Interviewer: The target is a DUF6514 family protein from Cellulosilyticum: MTIEKVLVGKNDLPLGTVNYYMIKKLGYYGEDFYGVEVAESSSDQMTSHIEYFSENAAEANELVTALYKNSVSGVHLQEVIDELIH

The starting antibody Fv, numbered sequentially along each chain, is: VH: EVQLVESGGGLVQPGGSLRLSCVASGLSFRISIMSWVRQAPGKGLEWVSAIKGKRGTTYYSDSVKGRFTISRDSSMNTLYLQMDSLRVEDTAVYFCARNGFLIIGGGVLLSSNFDYWGQGTLVTVSS VL: QSVVTQPPSVSAAPGQKVTISCSGGSFVNGDNLFSWYQQLPGTAPKLLIYDNNKRSSGIPDRFSGSKSGTSATLDITGLQTGDEADYYCGTVDYSRNAAVFGGGTKLTVL

Predicted structure:
């Protein structure tokens, strides 16, 4: 399984960086499934929050862009996805 | 290309009921907030109701609360407005519209950014 | 009960500038975001401005929005006869979870 990711946006903060990626996993039969990674880094720490939620690249890009534009932190990602997707 | 097409408008008597539909293409209902906005003849825009996300959280203006029900069928990309106990003042063109959302913390909030609109369907409530 | 106030009409000659105001009631604070819509006769509204001052895709820069305190403003410069329309502002009353439109402003191009 290959995971591909594309940087959609980043927010540079005094204590670190938050990157918003659209991600894709490739299934055994070549099916694509898209999601988001919110990657938070500081001086010597990195955390990632990942949610896969769509077979549609355009839908995924739209949601990831909204997360970036709203500066959504990784700890809130699941809550937002649950409200919209699940 | 995004398209929103309303249907189900018509003439109905006071106290009657009517069900409006809006078929969407080119957008995802589950990452959208969908609204009904109405406009009485010669009057301004009035937001009526919204539904958010797959969980289907609903919002209503005070003028329709308890009488109108917004719903959708995500498998068909169709938004509905069930209008019961209709009054003459409900006479309007009803638009289907997508509004964006604002995310603060873990909360997904309604916005006033209606970026896509249908053509509208006319509802006339008259004896 | 959430009320947003606009002047009922404005007018100006082609090439001139008009300013349309949008004043919120007690529910509006400095955090509210305003949008602006153009409605040509017989058509659905069209989003011009969102988030106070951002132009929607395809909107020329002679349309601009701004906000000061609890009031929002739409400016239209280089006025054209095709700009004759009704204009609405919109915002959200978060205490009621409701979108709110202003009463509308009829622009006449003379």
């Amino acid at each position: 399984m290959t995971i591909e990711k594309v940087l959609v946006g980043k927010n540079d903060l005094p204590l670190g960086t938050v990157n918003y990626y659209m991600i894709k996993k490739l299934g055994y039969y070549g099916e694509d499934f898209y999601g988001v990674e919110v990657a938070e880094s500081s001086s010597d720490q990195m955390t990632s929050h990942i949610e896969y939620f769509s077979e549609n690249a355009a839908e995924a890009n739209e949601l990831v862009t909204a997360l970036y534009k709203n500066s959504v932190s990784g700890v809130h990602l699941q809550e937002v996805i649950d409200e919209l997707i699940h | 290309e995004v398209q929103l097409v309303e249907s189900g408008g018509g003439l109905v008597q006071p106290g009657g009921s009517l069900r409006l539909s809006c078929v969407a293409s080119g957008l995802s209902f589950r990452i959208s907030i969908m609204s009904w906005v109405r406009q009485a003849p010669g009057k301004g825009l009035e937001w009526v109701s919204a539904i958010k996300g797959k969980r289907g959280t609903t919002y209503y203006s005070d003028s329709v609360k308890g009488r109108f029900t917004i719903s959708r069928d995500s498998s068909m990309n169709t938004l509905y407005l069930q209008m019961d106990s209709l009054r003459v003042e409900d006479t309007a063109v009803y638009f289907c519209a997508r509004n964006g959302f604002l995310i603060i913390g873990g909360g997904v909030l309604l916005s006033s950014n209606f970026d896509y609109w249908g053509q509208g369907t006319l509802v006339t409530v008259s004896s | 009960q959430s009320v947003v106030t606009q002047p009922p009409s404005v007018s100006a000659a082609p090439g001139q500038k008009v300013t349309i105001s949008c004043s919120g009631g007690s529910f509006v604070n400095g955090d509210n975001l305003f949008s602006w819509y153009q409605q040509l006769p017989g058509t659905a509204p069209k989003l011009l401005i969102y988030d106070n001052n951002k132009r929607s895709s395809g909107i020329p820069d002679r349309f601009s929005g701004s906000k000061s305190g609890t009031s929002a403003t739409l400016d239209i410069t280089g006025l054209q006869t095709g700009d004759e329309a009704d204009y609405y502002c919109g915002t959200v009353d978060y205490s009621r979870n409701a979108a709110v439109f202003g009463g509308g402003t009829k622009l006449t191009v003379l």

Designer: None of these binders has been made or tested, so all structures and binding effects are predictions.

Interviewer: What do heavy-chain Gly53Phe, Ile103Leu and Gly106Pro do together?

Designer: Predicted affinity is lower. Leu103 keeps the contacts with target Asn70, Val72 and Val80 and adds Leu67, but loses its backbone hydrogen bond to Asn70. Pro106 meets target His76 and Glu79, while the new phenylalanine finds no lasting partner. Heavy-chain Lys54 also loses its backbone hydrogen bond to target Leu84. No single replacement can be blamed.

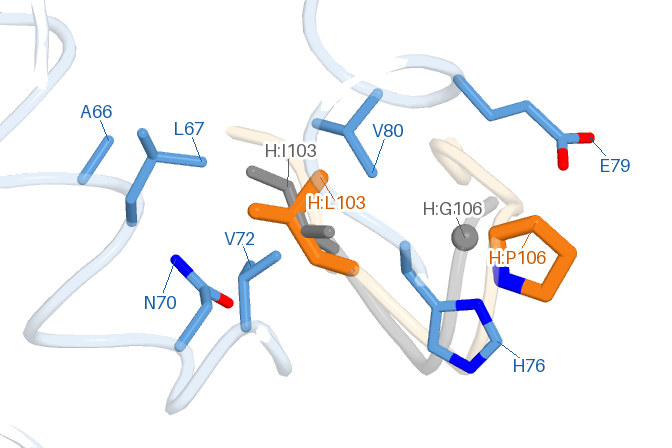
Heavy-chain Ile103Leu and Gly106Pro near target Asn70, His76 and Glu79, with old side chains gray, new ones orange and target residues blue. Dashes in these pictures mark polar contacts in a single prediction; the text counts only contacts that most of the models share.

Interviewer: How about heavy-chain Arg30Tyr, Lys52Asn and Gly105Asn?

Designer: They are expected to reduce affinity sharply, and no reliable binding arrangement emerges. In the parent sequence, Arg30 and Lys52 form salt bridges with target Glu59 and Glu83, respectively. Removing both positive charges plausibly hurts against this acidic surface.

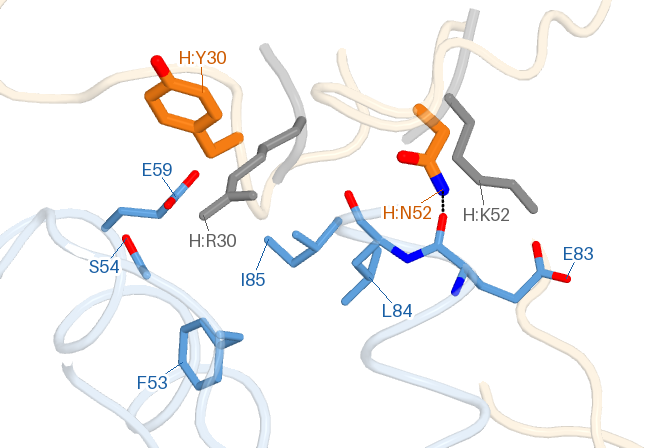
Heavy-chain Arg30Tyr and Lys52Asn with target Phe53, Glu59 and Glu83.

Interviewer: And heavy-chain Arg30Trp alone?

Designer: That lowers predicted affinity. Arginine pairs with target Glu59, rests against Ile85 and hydrogen-bonds to the Phe53 backbone. Tryptophan only grazes target Glu59 and Leu84. Heavy-chain Lys54 picks up a salt bridge to that glutamate, apparently without making up the loss.

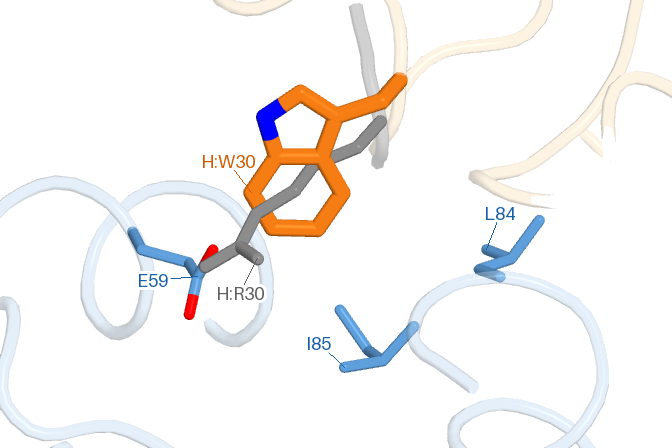
Heavy-chain Arg30Trp near target Glu59, Leu84 and Ile85, with the old binder overlaid on the new pose.

Interviewer: What comes of heavy-chain Ile31Arg with Gly105Arg?

Designer: Predicted affinity is much lower, and the complex cannot be modelled with confidence. Ile31 normally lies against target Glu59, Glu62 and Leu63, while Gly105 skims Val72, His76 and Val80. Despite the nearby acids, either site may lack room for arginine.

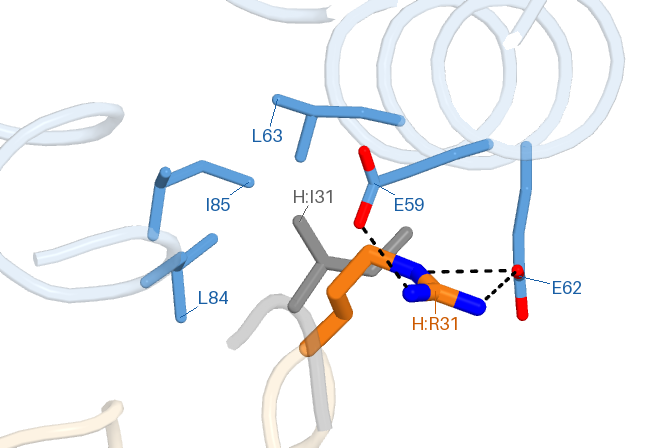
Heavy-chain Ile31Arg with target Glu59, Glu62 and Leu63.

Interviewer: How does heavy-chain Gly106Lys fare?

Designer: It is expected to reduce affinity. Where glycine makes only glancing contact, lysine lies against target His76 and forms a salt bridge with Glu79, although heavy-chain Arg30 loses its packing against target Glu59. The contacts do not clearly explain the drop; perhaps this CDR-H3 loop needs glycine's backbone freedom.

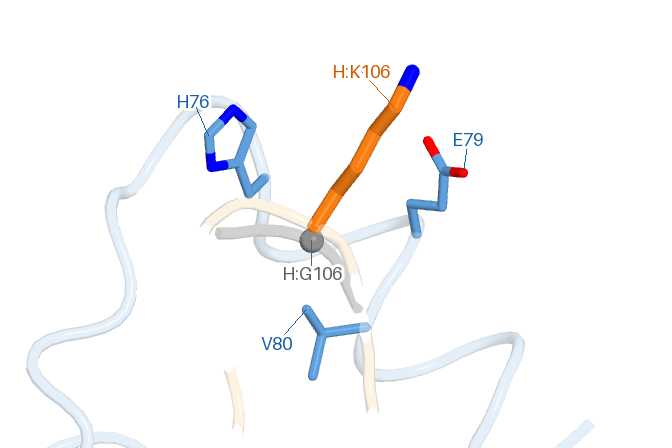
Heavy-chain Gly106Lys beside target His76, Glu79 and Val80.

Interviewer: What about heavy-chain Lys52Arg and Val108His?

Designer: This step gives far lower predicted affinity, with no dependable pose. In the parent sequence, Lys52 pairs with target Glu83, and Val108 sits against Glu83 and Leu84. Arginine keeps the charge, so its different shape, or a polar histidine beside the leucine, could be responsible.

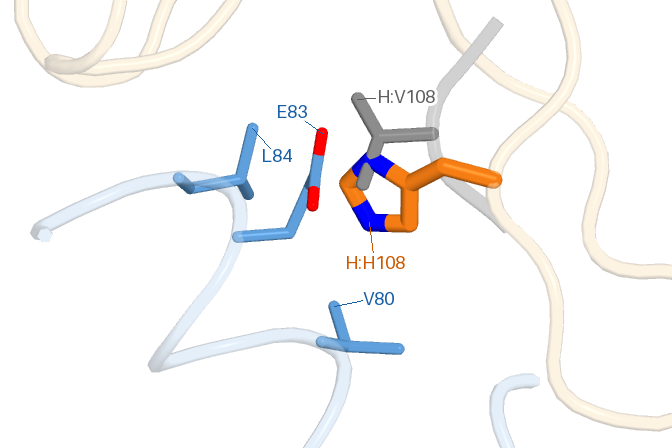
Heavy-chain Val108His with target Val80, Glu83 and Leu84.

Interviewer: And heavy-chain Lys52Asn, Gly105Pro and Val108Ile?

Designer: The combination is expected to reduce affinity greatly, and the binder's placement is uncertain. Asparagine cannot keep the salt bridge to target Glu83, proline restricts the loop, and isoleucine adds bulk near target Leu84. Their effects cannot be separated.

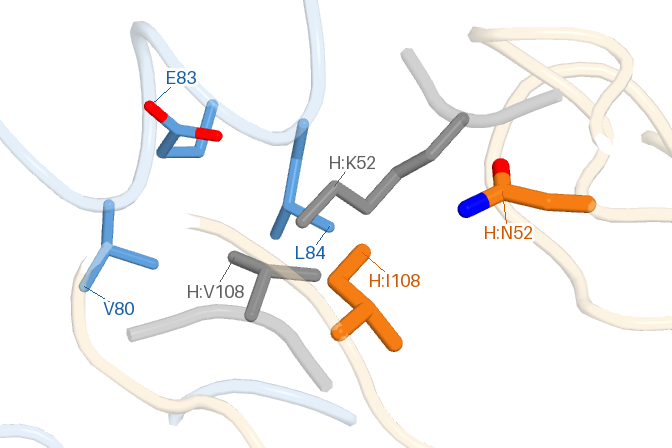
Heavy-chain Val108Ile and Lys52Asn with target Val80, Glu83 and Leu84.

Interviewer: What happens with heavy-chain Arg55Asn?

Designer: Predicted affinity is about the same, so the parent sequence stays. Arginine's packing against target Glu83 gives way to a faint contact with His86, suggesting that this packing contributes little.

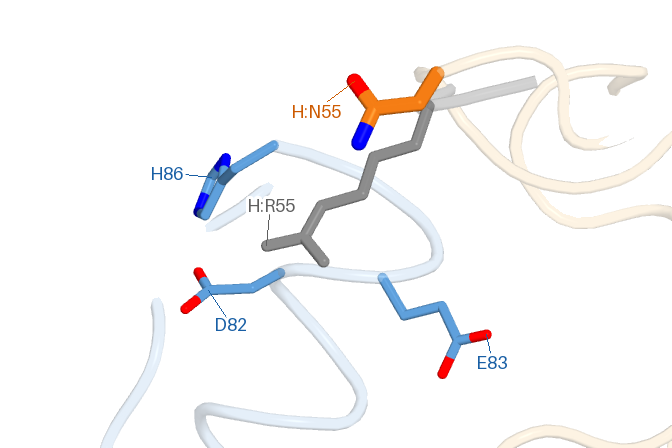
Heavy-chain Arg55Asn near target Asp82, Glu83 and His86.

Interviewer: And with heavy-chain Gly107Arg?

Designer: Predicted affinity is higher, and this becomes the parent sequence. Like glycine, the arginine only brushes target Glu83, while heavy-chain Arg55 gains a hydrogen bond to the backbone of target His86. That bond, or longer-range attraction to the acidic surface, may account for the gain.

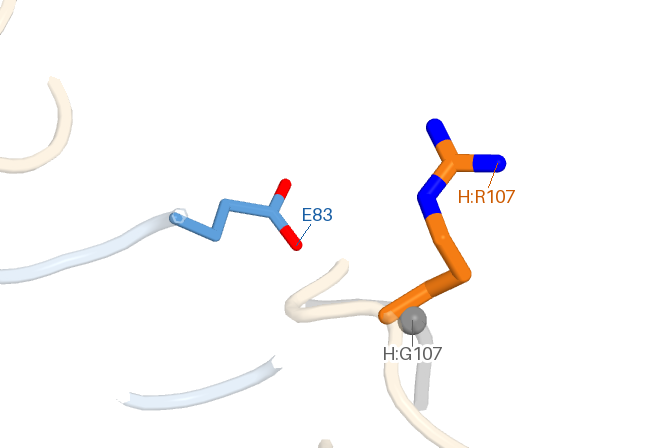
Heavy-chain Gly107Arg beside target Glu83.

Interviewer: What does heavy-chain Gly106Arg do on that background?

Designer: It is expected to reduce affinity. Like lysine earlier, arginine gains packing against target His76 and a salt bridge to Glu79. Both look favorable, which again suggests a cost to giving up glycine that the contacts do not reveal.

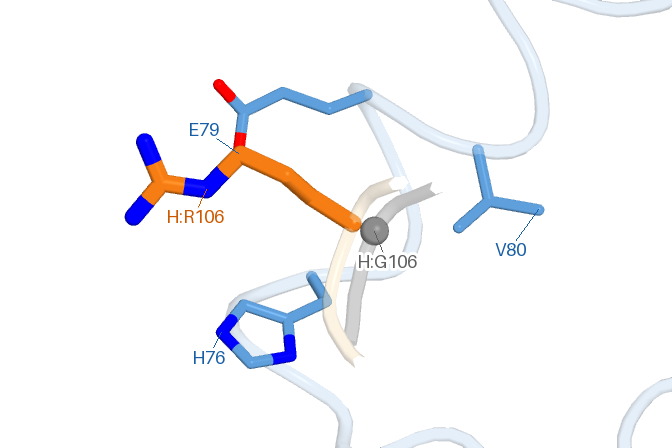
Heavy-chain Gly106Arg beside target His76, Glu79 and Val80.

Interviewer: How about heavy-chain Asn99Gln?

Designer: It leaves predicted affinity essentially unchanged and is not kept. Neither side chain steadily touches the target. Two hydrogen bonds disappear without evident penalty, from heavy-chain Ser28 to target Glu59 and from heavy-chain Lys54 to target Leu84.

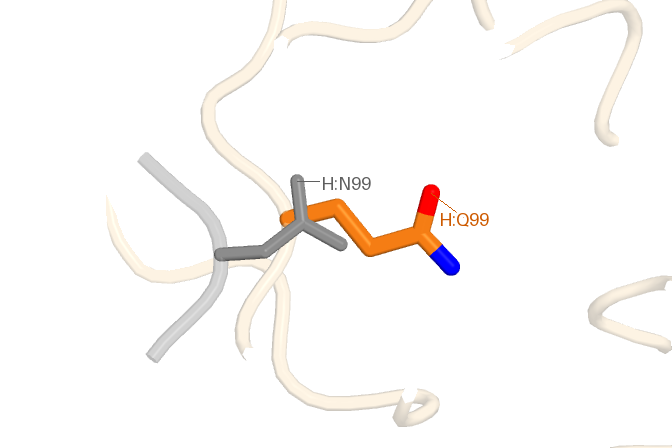
Heavy-chain Asn99Gln, with no target residue close enough to draw.

Interviewer: What is the effect of heavy-chain Ile31His?

Designer: Predicted affinity is far lower, and no trustworthy pose remains. In the current parent sequence, isoleucine nestles against target Glu59, Leu63 and Ile85. A flat, polar ring probably suits that partly hydrophobic patch poorly, which also fits the earlier result involving arginine here.

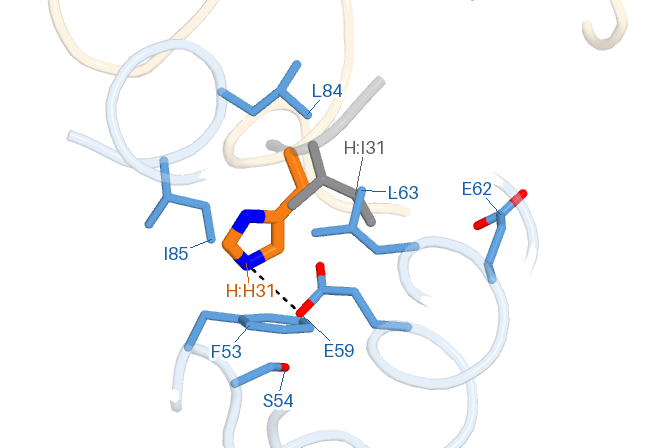
Heavy-chain Ile31His with target Glu59, Leu63 and Ile85.

Interviewer: And heavy-chain Ser28Pro together with light-chain Asn97Asp?

Designer: The pair is expected to enhance affinity, and both enter the parent sequence. Serine's hydrogen bond to target Glu59 is traded for proline's broader packing across Ala58, Glu59 and Glu62. Heavy-chain Arg30 loses its hydrogen bond to target Phe53. Light-chain position 97 has no lasting target contact either way, so proline is the likelier contributor, though this step does not isolate it.

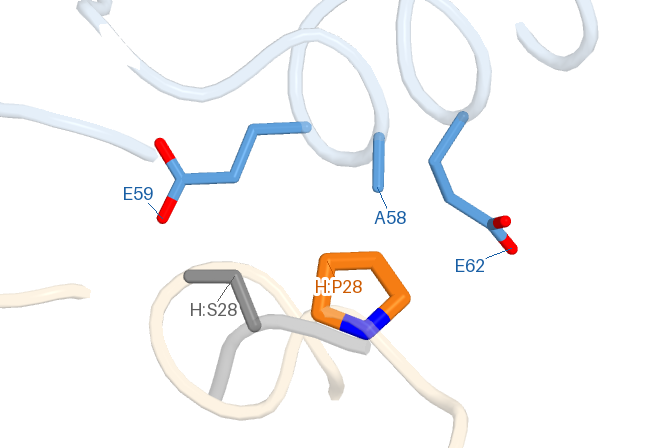
Heavy-chain Ser28Pro beside target Ala58, Glu59 and Glu62.

Interviewer: What follows from heavy-chain Arg107Gly and Val108Tyr?

Designer: Predicted affinity is lower. Tyrosine retains valine's backbone hydrogen bond to target Glu83 and its packing against Glu83 and Leu84, while contacts elsewhere are both gained and lost. Undoing the favorable Arg107 may explain the decline, but tyrosine's bulk could also matter.

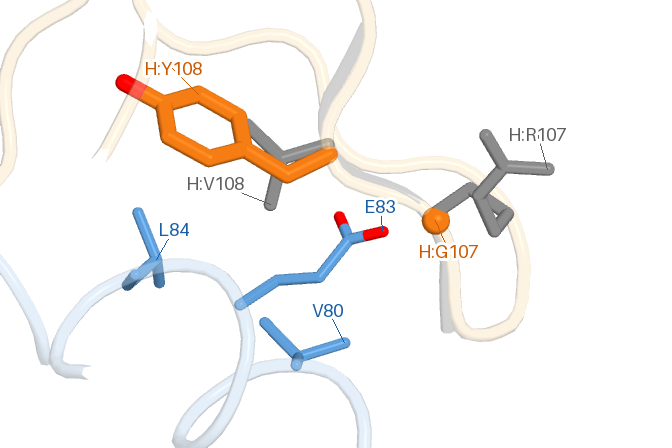
Heavy-chain Val108Tyr and Arg107Gly near target Val80, Glu83 and Leu84.

Interviewer: How does heavy-chain Gly53Arg turn out?

Designer: This replacement is expected to reduce affinity. Glycine hardly reaches the target, whereas arginine contacts target Leu84 and Ile85 and hydrogen-bonds to the latter's backbone. However, heavy-chain Lys54 loses its backbone bond to target Leu84, and heavy-chain Pro28 loses contact with target Ala58. A large side chain here may shift how CDR-H2 sits.

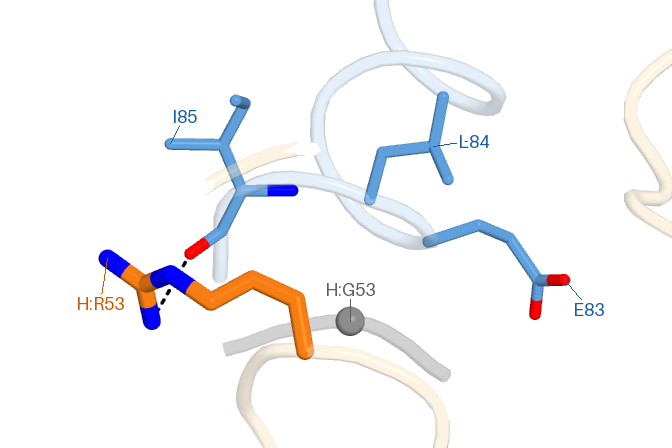
Heavy-chain Gly53Arg beside target Glu83, Leu84 and Ile85.

Interviewer: What about heavy-chain Thr58Ala, Phe101Leu and Ile104Val?

Designer: Predicted affinity is higher, and all three are kept. Leu101 preserves phenylalanine's packing against target Ala66 and Leu84 and its backbone hydrogen bond to Asn70. The other two positions have no steady partner before or after. Each side chain is smaller, but the contacts do not explain the gain.

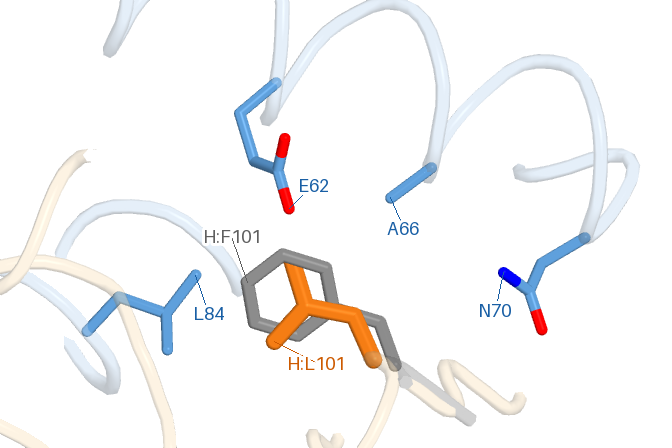
Heavy-chain Phe101Leu near target Ala66, Asn70 and Leu84.

Interviewer: Which design is best overall?

Designer: The one carrying heavy-chain Ser28Pro, Thr58Ala, Phe101Leu, Ile104Val and Gly107Arg with light-chain Asn97Asp. Its predicted affinity is far higher than the starting design's, and its interface is modelled with confidence. Its sequence is: VH: EVQLVESGGGLVQPGGSLRLSCVASGLPFRISIMSWVRQAPGKGLEWVSAIKGKRGTAYYSDSVKGRFTISRDSSMNTLYLQMDSLRVEDTAVYFCARNGLLIVGGRVLLSSNFDYWGQGTLVTVSS VL: QSVVTQPPSVSAAPGQKVTISCSGGSFVNGDNLFSWYQQLPGTAPKLLIYDNNKRSSGIPDRFSGSKSGTSATLDITGLQTGDEADYYCGTVDYSRDAAVFGGGTKLTVL

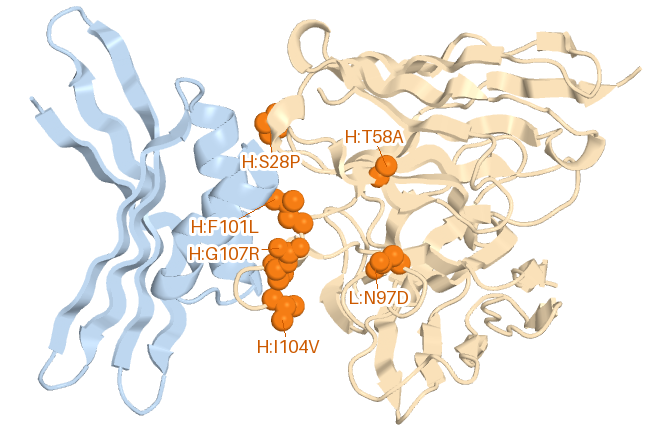
The whole final complex, with the target pale blue, the binder pale orange and side chains that differ from the start as orange spheres.

Interviewer: So what does this target want from a binder?

Designer: The predictions favor positive charges facing its glutamates, alongside compact hydrophobic side chains. Heavy-chain Arg30, Arg98 and Lys52 pair with target Glu59, Glu62 and Glu83, respectively, and arginine at heavy-chain 107 helps without a steady salt bridge.

For packing, they favor heavy-chain Pro28 and Ile31 against the target helix around Glu59, and heavy-chain Leu101, Ile103 and Val108 over target Ala66, Val72, Val80 and Leu84. Hydrogen bonds from the CDR-H3 backbone to target Asn70, His76 and Glu83 complete that patch.

They argue against histidine at heavy-chain 31, tryptophan at 30, and large side chains in place of glycines 53 and 106, even when these add contacts. Replacing heavy-chain Lys52, Gly105 or Val108 also looks risky, though that evidence comes only from combined replacements.